# Designing a minibinder against pseudouridine synthase

The target is a pseudouridine synthase from Pseudomonadota.

Target sequence: MTGLLKKLAPFTYEAYCGAMTRLIRFNKPFDVLPQFTDRSTEGGPRKTLSDFIDCPGVYPAGRLDRDSEGLMLLTDNGRLQAWISDPRNKMAKTYWVQVEGTPDEAALQALRQGVELKDGLTNPAKARRIDEPAGLWARTPPIRVRKSVPDTWIELTITEGRNRQVRRMTAAVGHPTLRLIRFAIGAWTLDELAQAKWEDLEPPKVPGRPKPAQLPNRRAQARRAKEKAKDTEQKKTGGKARKPRRPS

Starting binder sequence: DDDDFDDIDNLRVFYDEDDGDDYALFFFEYGDDNYQIYFNLNTFEVEIYEAGEDGLELLDRFTVDPADAEDFLEDLLDGRFIRRFLRRFR

Modelled complex:
Amino acid sequence: MTGLLKKLAPFTYEAYCGAMTRLIRFNKPFDVLPQFTDRSTEGGPRKTLSDFIDCPGVYPAGRLDRDSEGLMLLTDNGRLQAWISDPRNKMAKTYWVQVEGTPDEAALQALRQGVELKDGLTNPAKARRIDEPAGLWARTPPIRVRKSVPDTWIELTITEGRNRQVRRMTAAVGHPTLRLIRFAIGAWTLDELAQAKWEDLEPPKVPGRPKPAQLPNRRAQARRAKEKAKDTEQKKTGGKARKPRRPS
Amino acid sequence: DDDDFDDIDNLRVFYDEDDGDDYALFFFEYGDDNYQIYFNLNTFEVEIYEAGEDGLELLDRFTVDPADAEDFLEDLLDGRFIRRFLRRFR
Repeated sequence: MTGLLKKLAPFTYEAYCGAMTRLIRFNKPFDVLPQFTDRSTEGGPRKTLSDFIDCPGVYPAGRLDRDSEGLMLLTDNGRLQAWISDPRNKMAKTYWVQVEGTPDEAALQALRQGVELKDGLTNPAKARRIDEPAGLWARTPPIRVRKSVPDTWIELTITEGRNRQVRRMTAAVGHPTLRLIRFAIGAWTLDELAQAKWEDLEPPKVPGRPKPAQLPNRRAQARRAKEKAKDTEQKKTGGKARKPRRPS
Repeated sequence: DDDDFDDIDNLRVFYDEDDGDDYALFFFEYGDDNYQIYFNLNTFEVEIYEAGEDGLELLDRFTVDPADAEDFLEDLLDGRFIRRFLRRFR
């Protein structure tokens, strides 16, 4: 064992053993933060995952917006978390979307072919009208119902996850989202899982890590280009912290 | 000032072995955002990601000088590197 491994070992969760890997699914309610902590002081305390999940050691594999409902995956295995979250795996996400109005075939075809958003054309998708999903749990609070405007459920499957993408897609085709539920991530679904409940899943055999050099990183490149010297803040020092050597 | 260790929430540290290399993994929350740091203990490569709704965005990649590796790991474990990174990045 190298000196680095010896220094690291007291701080780890023993996740390397692999034999105790946990993967859970959670049916996230509306208005629950997709994280375990909330340090906000404005507006009073917000509900978090800690209000619903008493499974020590697990951490979200991906996120689901506070105002979205449905499937979240959590694991205590860092490699599995990274693998589930990696956009290069193009893992399909299936949503049940309650939209304002009644999308015609032209609107559905636009969703399938790709929608021009401010951050570019969306990838091809699957889209179809569906009946209200069977056994659907109530949202708390319920959506506001406009008597003069119909609403329609659609099933939408995408292979990417830009910021609030489903909402922006449906709005762009003239049918704003009223309620958004992630039903599936890959082969994992919400089948037979009640709202606010979680349960163990059989964890998959994890392939090797993706190569991160294939992902563009304009944000980090801009920051590194601006930093030419060790220009620390004029605030208090962080102790004996050391900068890493220049990346290259 | 107000940039203390408490701004970094739910820090999780893992050891993992992948294809013969040893990794130290650091997963944490800051505000409403989630981050992952991968430190390869054999090559000294570091990769830093922001976790989004459906994936990871690479924020930075660099290699630590082997002579500095122990001090760098200590800075990771006590949160000093993470705090400096977040101030510069954000």

All structures here are computed models, so every effect on binding is a prediction rather than a measurement.

## Charged positions around the interface

The first mutant carries Glu53Lys. The binder's Glu53 sits in the loop between strands 4 and 5, against the target's Arg63, Leu64 and Asp65, close enough to Asp65 for their negative charges to repel. The mutant is predicted to bind worse than the starting design. It has no reliably modelled pose, so its contacts are unknown. One inference is that the surrounding target arginines make a positive charge unwelcome despite Asp65.

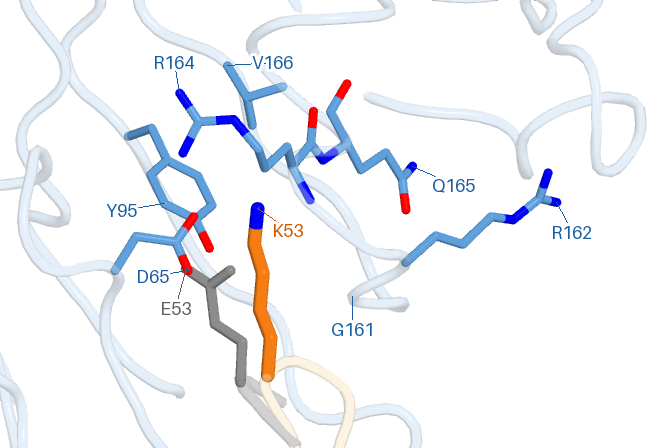
Glu53Lys laid onto the earlier pose near target Asp65, Arg162 and Arg164, with the old side chain gray, the new one orange and target residues blue. Each close-up shows one of several predicted models, with close polar atoms joined by dashes; the discussion ignores those that don't recur across predictions.

Next come Glu17Asp, Gln36Ala and Asp75Arg together. Glu17, on strand 1, hydrogen-bonds through its backbone to target Arg79. Gln36, on strand 3, grazes target Gln81, and Asp75, on helix 1, has no lasting partner. Predicted binding is about the same. Asp17 only brushes Arg79, neither Ala36 nor Arg75 settles against the target, and the binder shifts. Contacts gained and lost elsewhere may cancel.

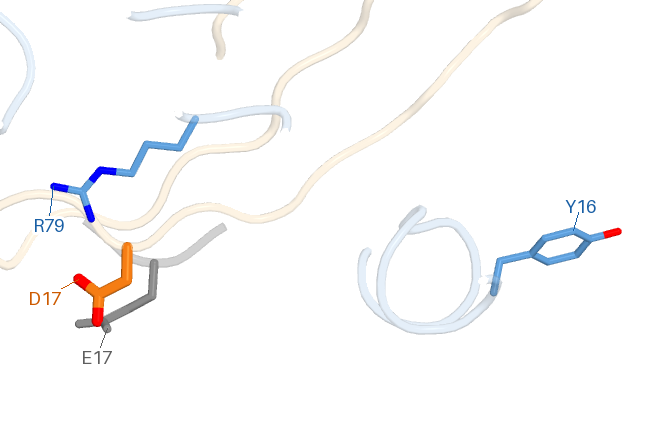
Glu17Asp beside target Tyr16 and Arg79.

Gln36Glu and Arg88Gln are then tried on the starting design. Gln36 has just that light contact with target Gln81, while the binder's Arg88, on helix 2, lies near the like-charged target Arg224. Again the prediction changes little. In a shifted pose, Glu36 skims target Gln81 and Ser85, and Gln88 skims target Arg245. The repulsion that was removed may have been too peripheral to matter.

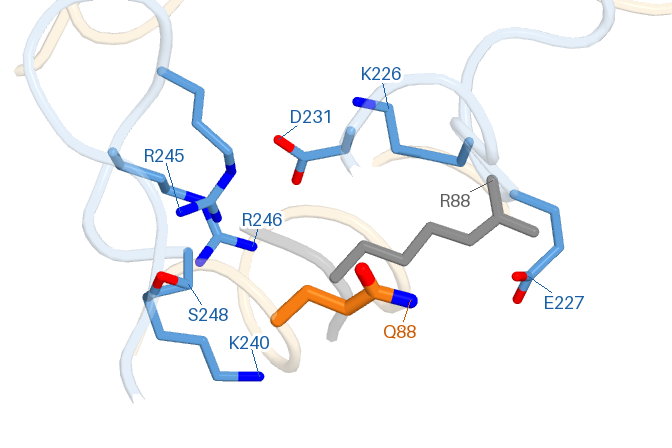
Arg88Gln among target residues including Lys226, Glu227 and Arg245.

## The second helix and the sheet

Asp33Ala and Phe89Trp alter two marginal contacts: Asp33, on strand 3, with target Gln35 and Arg63, and Phe89, on helix 2, with target Arg223. The mutant performs about as well in silico as the starting design. Ala33 stays marginal, while Trp89 rests on target Ala220 and Arg223 and makes a backbone hydrogen bond to the latter. Extra contact with this highly charged, possibly flexible target tail seems to be worth little.

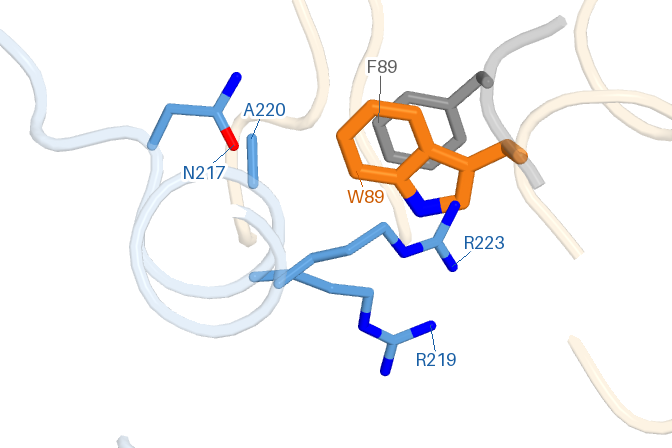
Phe89Trp near target Arg219, Ala220 and Arg223.

The next mutant combines Val13Ile, Leu58Phe and Phe81His. Val13, on strand 1, lies against target Phe11 and shares a backbone hydrogen bond with target Tyr13. Leu58, on strand 5, is in faint contact with target Leu215 and Asn217, and Phe81, on helix 2, has no regular partner. No real change in binding is predicted. Ile13 keeps both interactions, as suits a similar branched, nonpolar residue. Phe58 settles on Leu215 and His81 stays unengaged, while a few contacts disappear elsewhere.

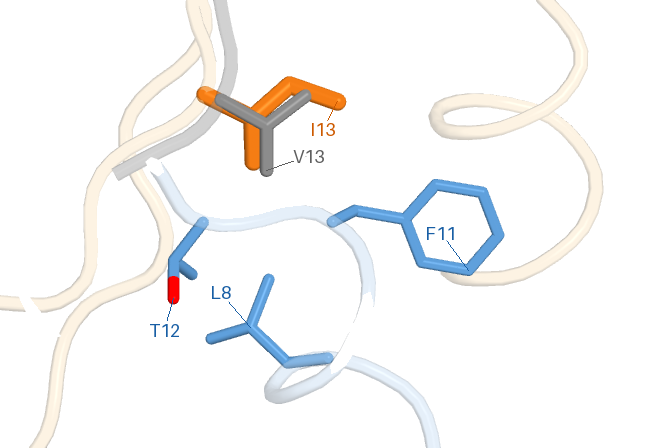
Val13Ile beside target Leu8, Phe11 and Thr12.

Gly55Met adds a side chain on strand 5, where glycine only just reaches target Ser85. This mutant is expected to be a comparable binder. Met55 leans on target Pro87 and Gly161, but the pose moves and binder residues 12 to 14 lose their contacts with target Tyr13. The gain at one end of the interface is plausibly paid for at the other.

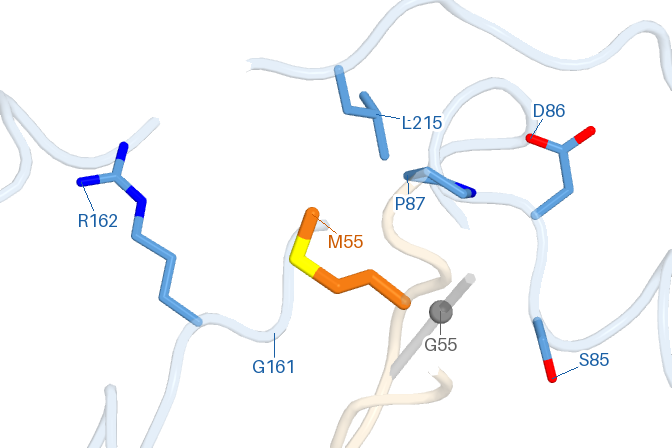
Gly55Met near target Ser85, Pro87 and Gly161.

## Contacts with the target's N-terminal helix and the loop at binder position 54

Tyr15His comes with Gln36Asn. Tyr15, on strand 1, covers Leu5 and Leu8 of the target's N-terminal helix, whereas Gln36 hardly reaches target Gln81. The pair underperforms the starting design in silico, and no dependable pose emerges. Since position 36 has tolerated alanine and glutamate, suspicion falls on the smaller, more polar histidine as a poor partner for two leucines, though its effect is not isolated.

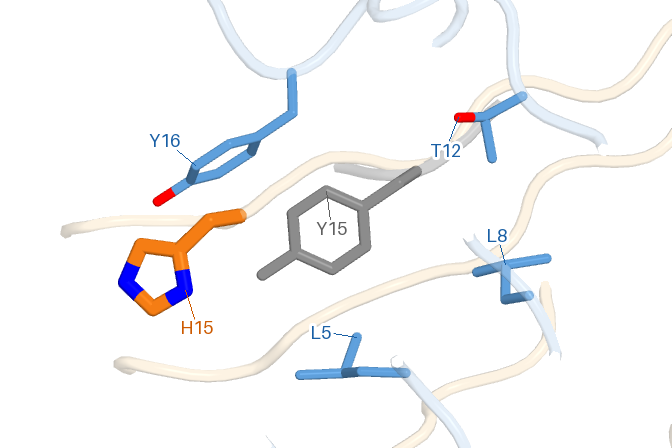
Tyr15His laid onto the earlier pose beside target Leu5 and Leu8.

Phe89Ala removes the ring that grazes target Arg223. Predicted binding holds about level. The pose shifts and Ala89 has no persistent contact. Together with the tryptophan result, this suggests that side-chain size here matters little.

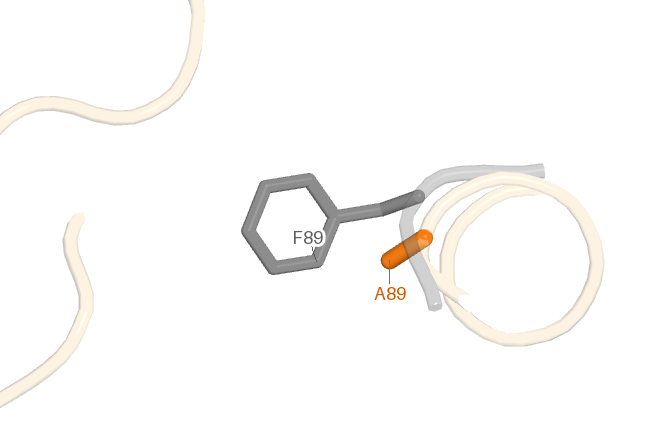
Phe89Ala with the old binder laid onto the new pose and no target residue near enough to draw.

Asp54Glu and Leu77Gln follow. The loop residue Asp54 forms a salt bridge with target Arg182, touches target Gly161 and makes a backbone hydrogen bond to target Lys93. Leu77, on helix 1, sits against target Phe11. The mutant is expected to be a weaker binder, and its placement is too uncertain to read contacts from. Glutamate may be too long for the site, glutamine may be too polar for the phenylalanine, or both. The starting design remains the best design so far.

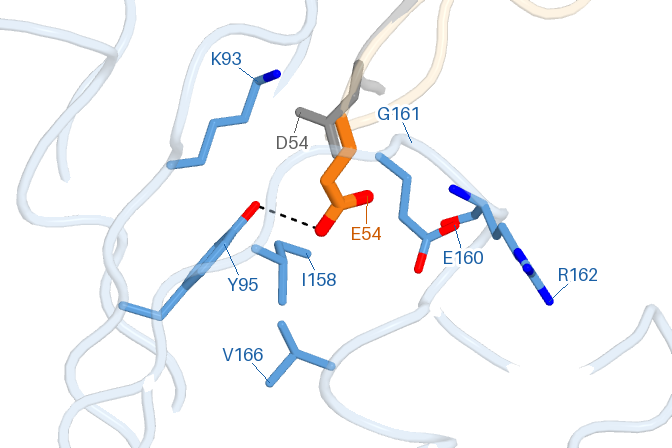
Asp54Glu near target Lys93, Tyr95 and Gly161.

## The face of the sheet

Phe14Tyr and Gly52Leu change strands 1 and 4. Phe14 lies on target Tyr13 and Gly78, and Gly52 shares a backbone hydrogen bond with target Arg63. This mutant is predicted to bind far better, and it becomes the best design so far, with both mutations carried forward. Tyr14 keeps the old contacts and adds target Glu14, Asp76 and Asn77. Leu52 trades the backbone bond for packing against target Asn163, and the pose shifts, with binder Phe27 gaining a backbone hydrogen bond to target Tyr59. The tyrosine hydroxyl probably suits the polar rim of its site, and leucine supplies surface that glycine lacks, but the credit cannot be divided between them.

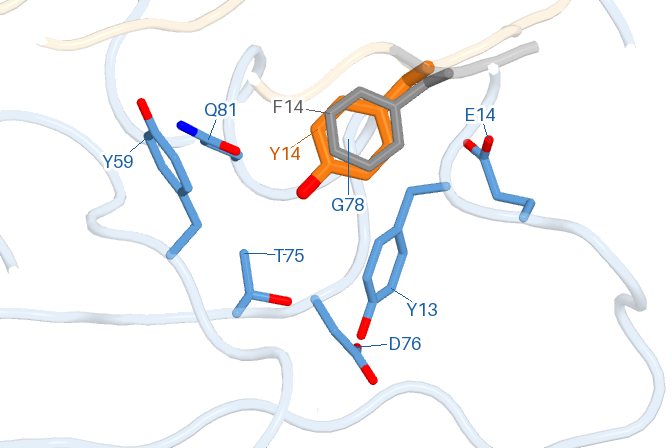
Phe14Tyr among target Tyr13, Glu14, Asp76 and Gly78.

On this new background, Asn34Leu replaces a strand 3 residue that hydrogen-bonds to target Gln35 and Arg63. The mutant outperforms the best design so far in silico and takes its place. Leu34 nestles against target Pro60 and Arg63, and the binder resettles, exchanging several contacts around target Tyr59. As this is a single mutation, the credit is its own. A proline ring and the aliphatic stem of an arginine likely reward nonpolar packing more than hydrogen bonds that must compete with water.

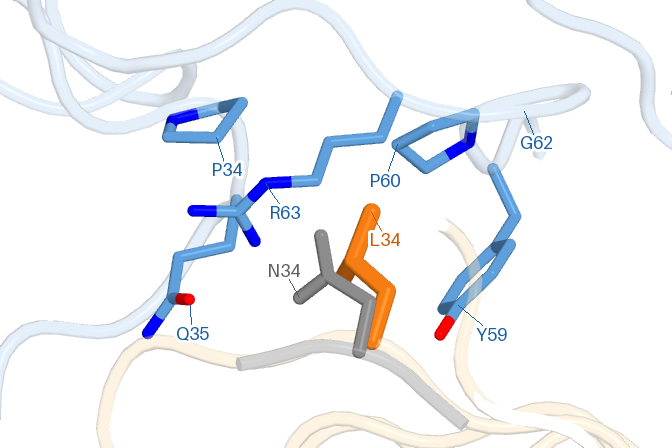
Asn34Leu beside target Gln35, Pro60 and Arg63.

Tyr30Asn and Phe89Lys involve little direct contact: Tyr30, on strand 2, has no stable target partner, and Phe89 now just brushes target Arg242. The mutant is predicted to bind worse and is set aside. Neither new residue engages the target, so their contacts do not explain the result. The pose does shift, and binder Asp9 and Leu25 lose their packing on target Thr37 and Gly78, respectively.

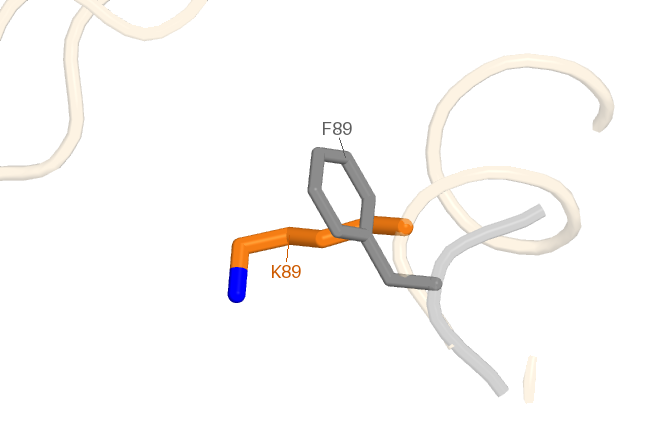
Phe89Lys with the old binder laid onto the new pose and no target residue within drawing range.

Ala51Tyr and Leu58Glu are tested next. Ala51, on strand 4, fits against target Gly62, and Leu58 now rests on target Leu215. A weaker binder is expected from this pair, so neither is kept. Tyr51 touches target Gly62 and Arg63 and hydrogen-bonds to target Gln81, but Glu58 leaves Leu215 and only skims target Ala220. In the shifted pose, binder Leu34 also loses Arg63. The bulky ring may displace its neighbours, or the loss of a nonpolar partner for Leu215 may be responsible.

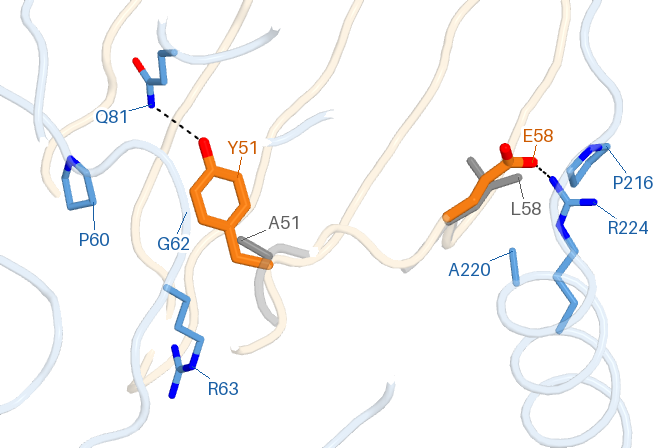
Ala51Tyr and Leu58Glu with target residues including Gly62, Arg63, Gln81 and Ala220.

## The binder's loops and the interface rim

Phe5Glu, Asp7Glu and Gln36Asn arrive together. In the binder's N-terminal loop, Phe5 has no consistent contact and Asp7 grazes target Arg39, while Gln36 now hydrogen-bonds to target Ser85. The mutant is expected to be a stronger binder and becomes the best design so far, keeping all three mutations. With a shift in pose, Glu7 lies against Arg39, Glu5 brushes it, and Asn36 retains only a light touch on Ser85. Longer reach and more negative charge near an arginine offer a plausible explanation, though no mutation is isolated. Asparagine's presence here also strengthens the suspicion that Tyr15His caused the earlier setback.

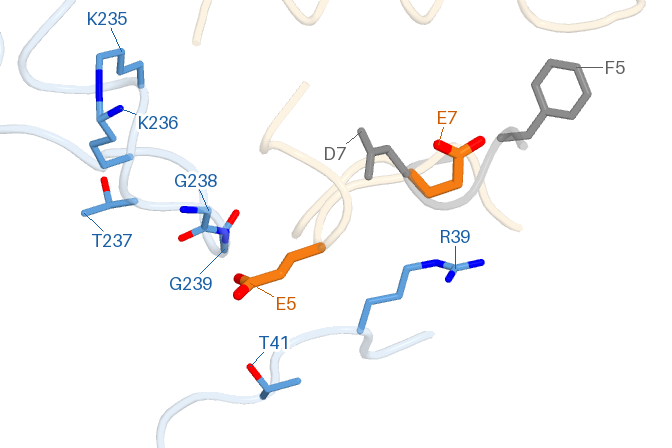
Asp7Glu and Phe5Glu with target residues including Arg39 and Thr41.

The next mutations are Glu53Leu and Asp60Phe. By now Glu53 is extensively connected to the target: it forms a salt bridge with Arg167, hydrogen-bonds to Ser68 and the Asp65 backbone, packs against Leu64 and Asp65, and bonds through its own backbone to Arg182. Asp60, on strand 5, has no steady partner. The mutant is predicted to bind far worse and is dropped. Leu53 merely lies against target Arg63 and Gly161, Phe60 finds no contact, and the pose shifts. Loss of the polar network is the likeliest cause, consistent with the lysine result: neither replacement can stand in for a carboxylate.

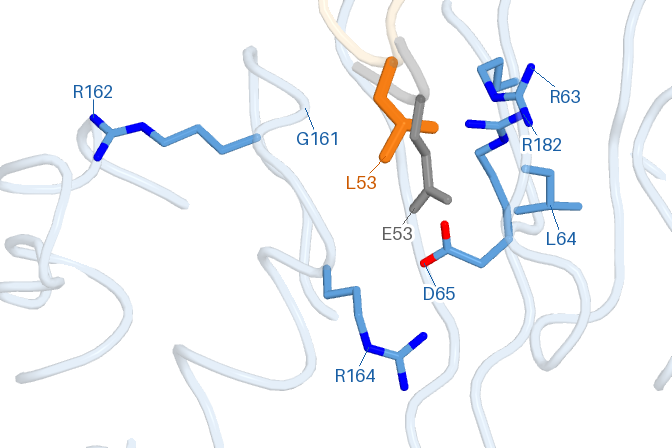
Glu53Leu among target Arg63, Leu64, Asp65, Gly161 and Arg182.

Asn42Ile and Phe44Val lie by the target's N-terminus. The loop residue Asn42 scarcely touches target Met1, and Phe44, on strand 4, packs against target Leu4. In silico the mutant is on a par with the best design so far, which stays in place. Ile42 gains packing on Met1 while the shorter Val44 loses Leu4, so one nonpolar contact may simply replace another.

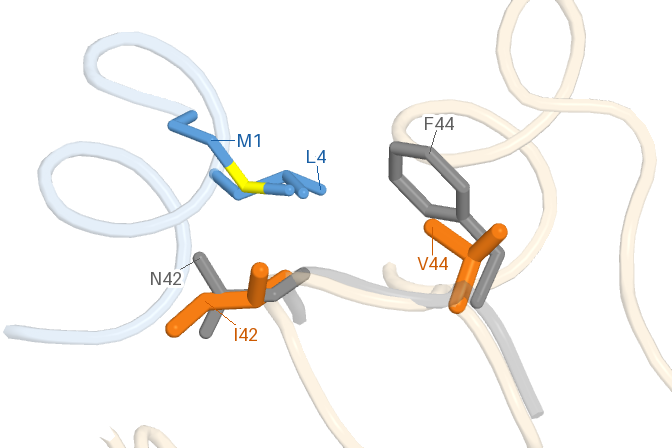
Asn42Ile and Phe44Val beside target Met1 and Leu4.

Glu47Asp, Leu59Met and Glu70Arg make up another mutant. Glu47, on strand 4, grazes target Arg88, Leu59, on strand 5, has no lasting contact, and Glu70, on helix 1, lies against target Leu4 and Lys7. Predicted binding is essentially unchanged, and the mutations are not kept. The pose shifts, Asp47 and Met59 are unengaged, and Arg70 puts a like charge near Lys7. That this is tolerated may reflect a solvent-exposed edge.

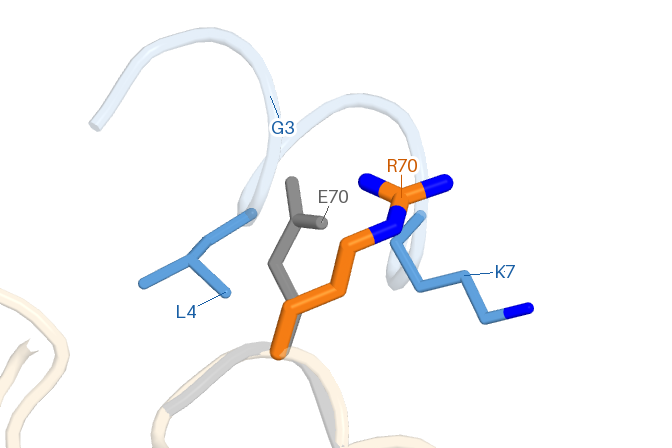
Glu70Arg with the old binder laid onto the new pose, near target Gly3, Leu4 and Lys7.

## What this target wants from a binder

The best design overall carries Phe5Glu, Asp7Glu, Phe14Tyr, Asn34Leu, Gln36Asn and Gly52Leu. It is predicted to bind far better than the starting design, and its interface is modelled with confidence.

Final binder sequence: DDDDEDEIDNLRVYYDEDDGDDYALFFFEYGDDLYNIYFNLNTFEVEIYEALEDGLELLDRFTVDPADAEDFLEDLLDGRFIRRFLRRFR

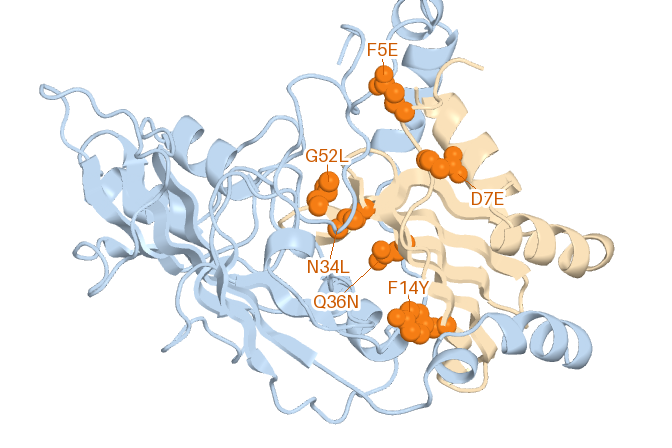
The final complex, with the target pale blue, the binder pale orange and side chains that differ from the start as orange spheres.

The predictions favor acidic residues facing the target's basic patches. Binder Glu53 pairs with target Arg167, Asp16 with target Arg79 and Arg209, and Glu7 and Asp9 sit by target Arg39. Binder Asp54 holds a hydrogen-bond network with target Lys93, Tyr95, Gly161 and Gln165.

They also favor well-placed nonpolar and aromatic side chains. Binder Leu34 belongs against target Pro60 and Arg63, and Tyr14 by target Tyr13 and Asp76, accompanied by Leu52 on target Asn163. The target's Leu5 and Leu8 are covered by binder Tyr15, and its Phe11 by binder Val13 and Leu77.

The clearest thing to avoid is a positive or nonpolar replacement for binder Glu53. On less direct evidence, the predictions also discourage making binder positions 15, 58 or 77 more polar, lengthening Asp54, enlarging Ala51, or combining Tyr30Asn with Phe89Lys. Extra bulk at binder positions 55 and 89 adds contacts but brings no predicted gain in binding.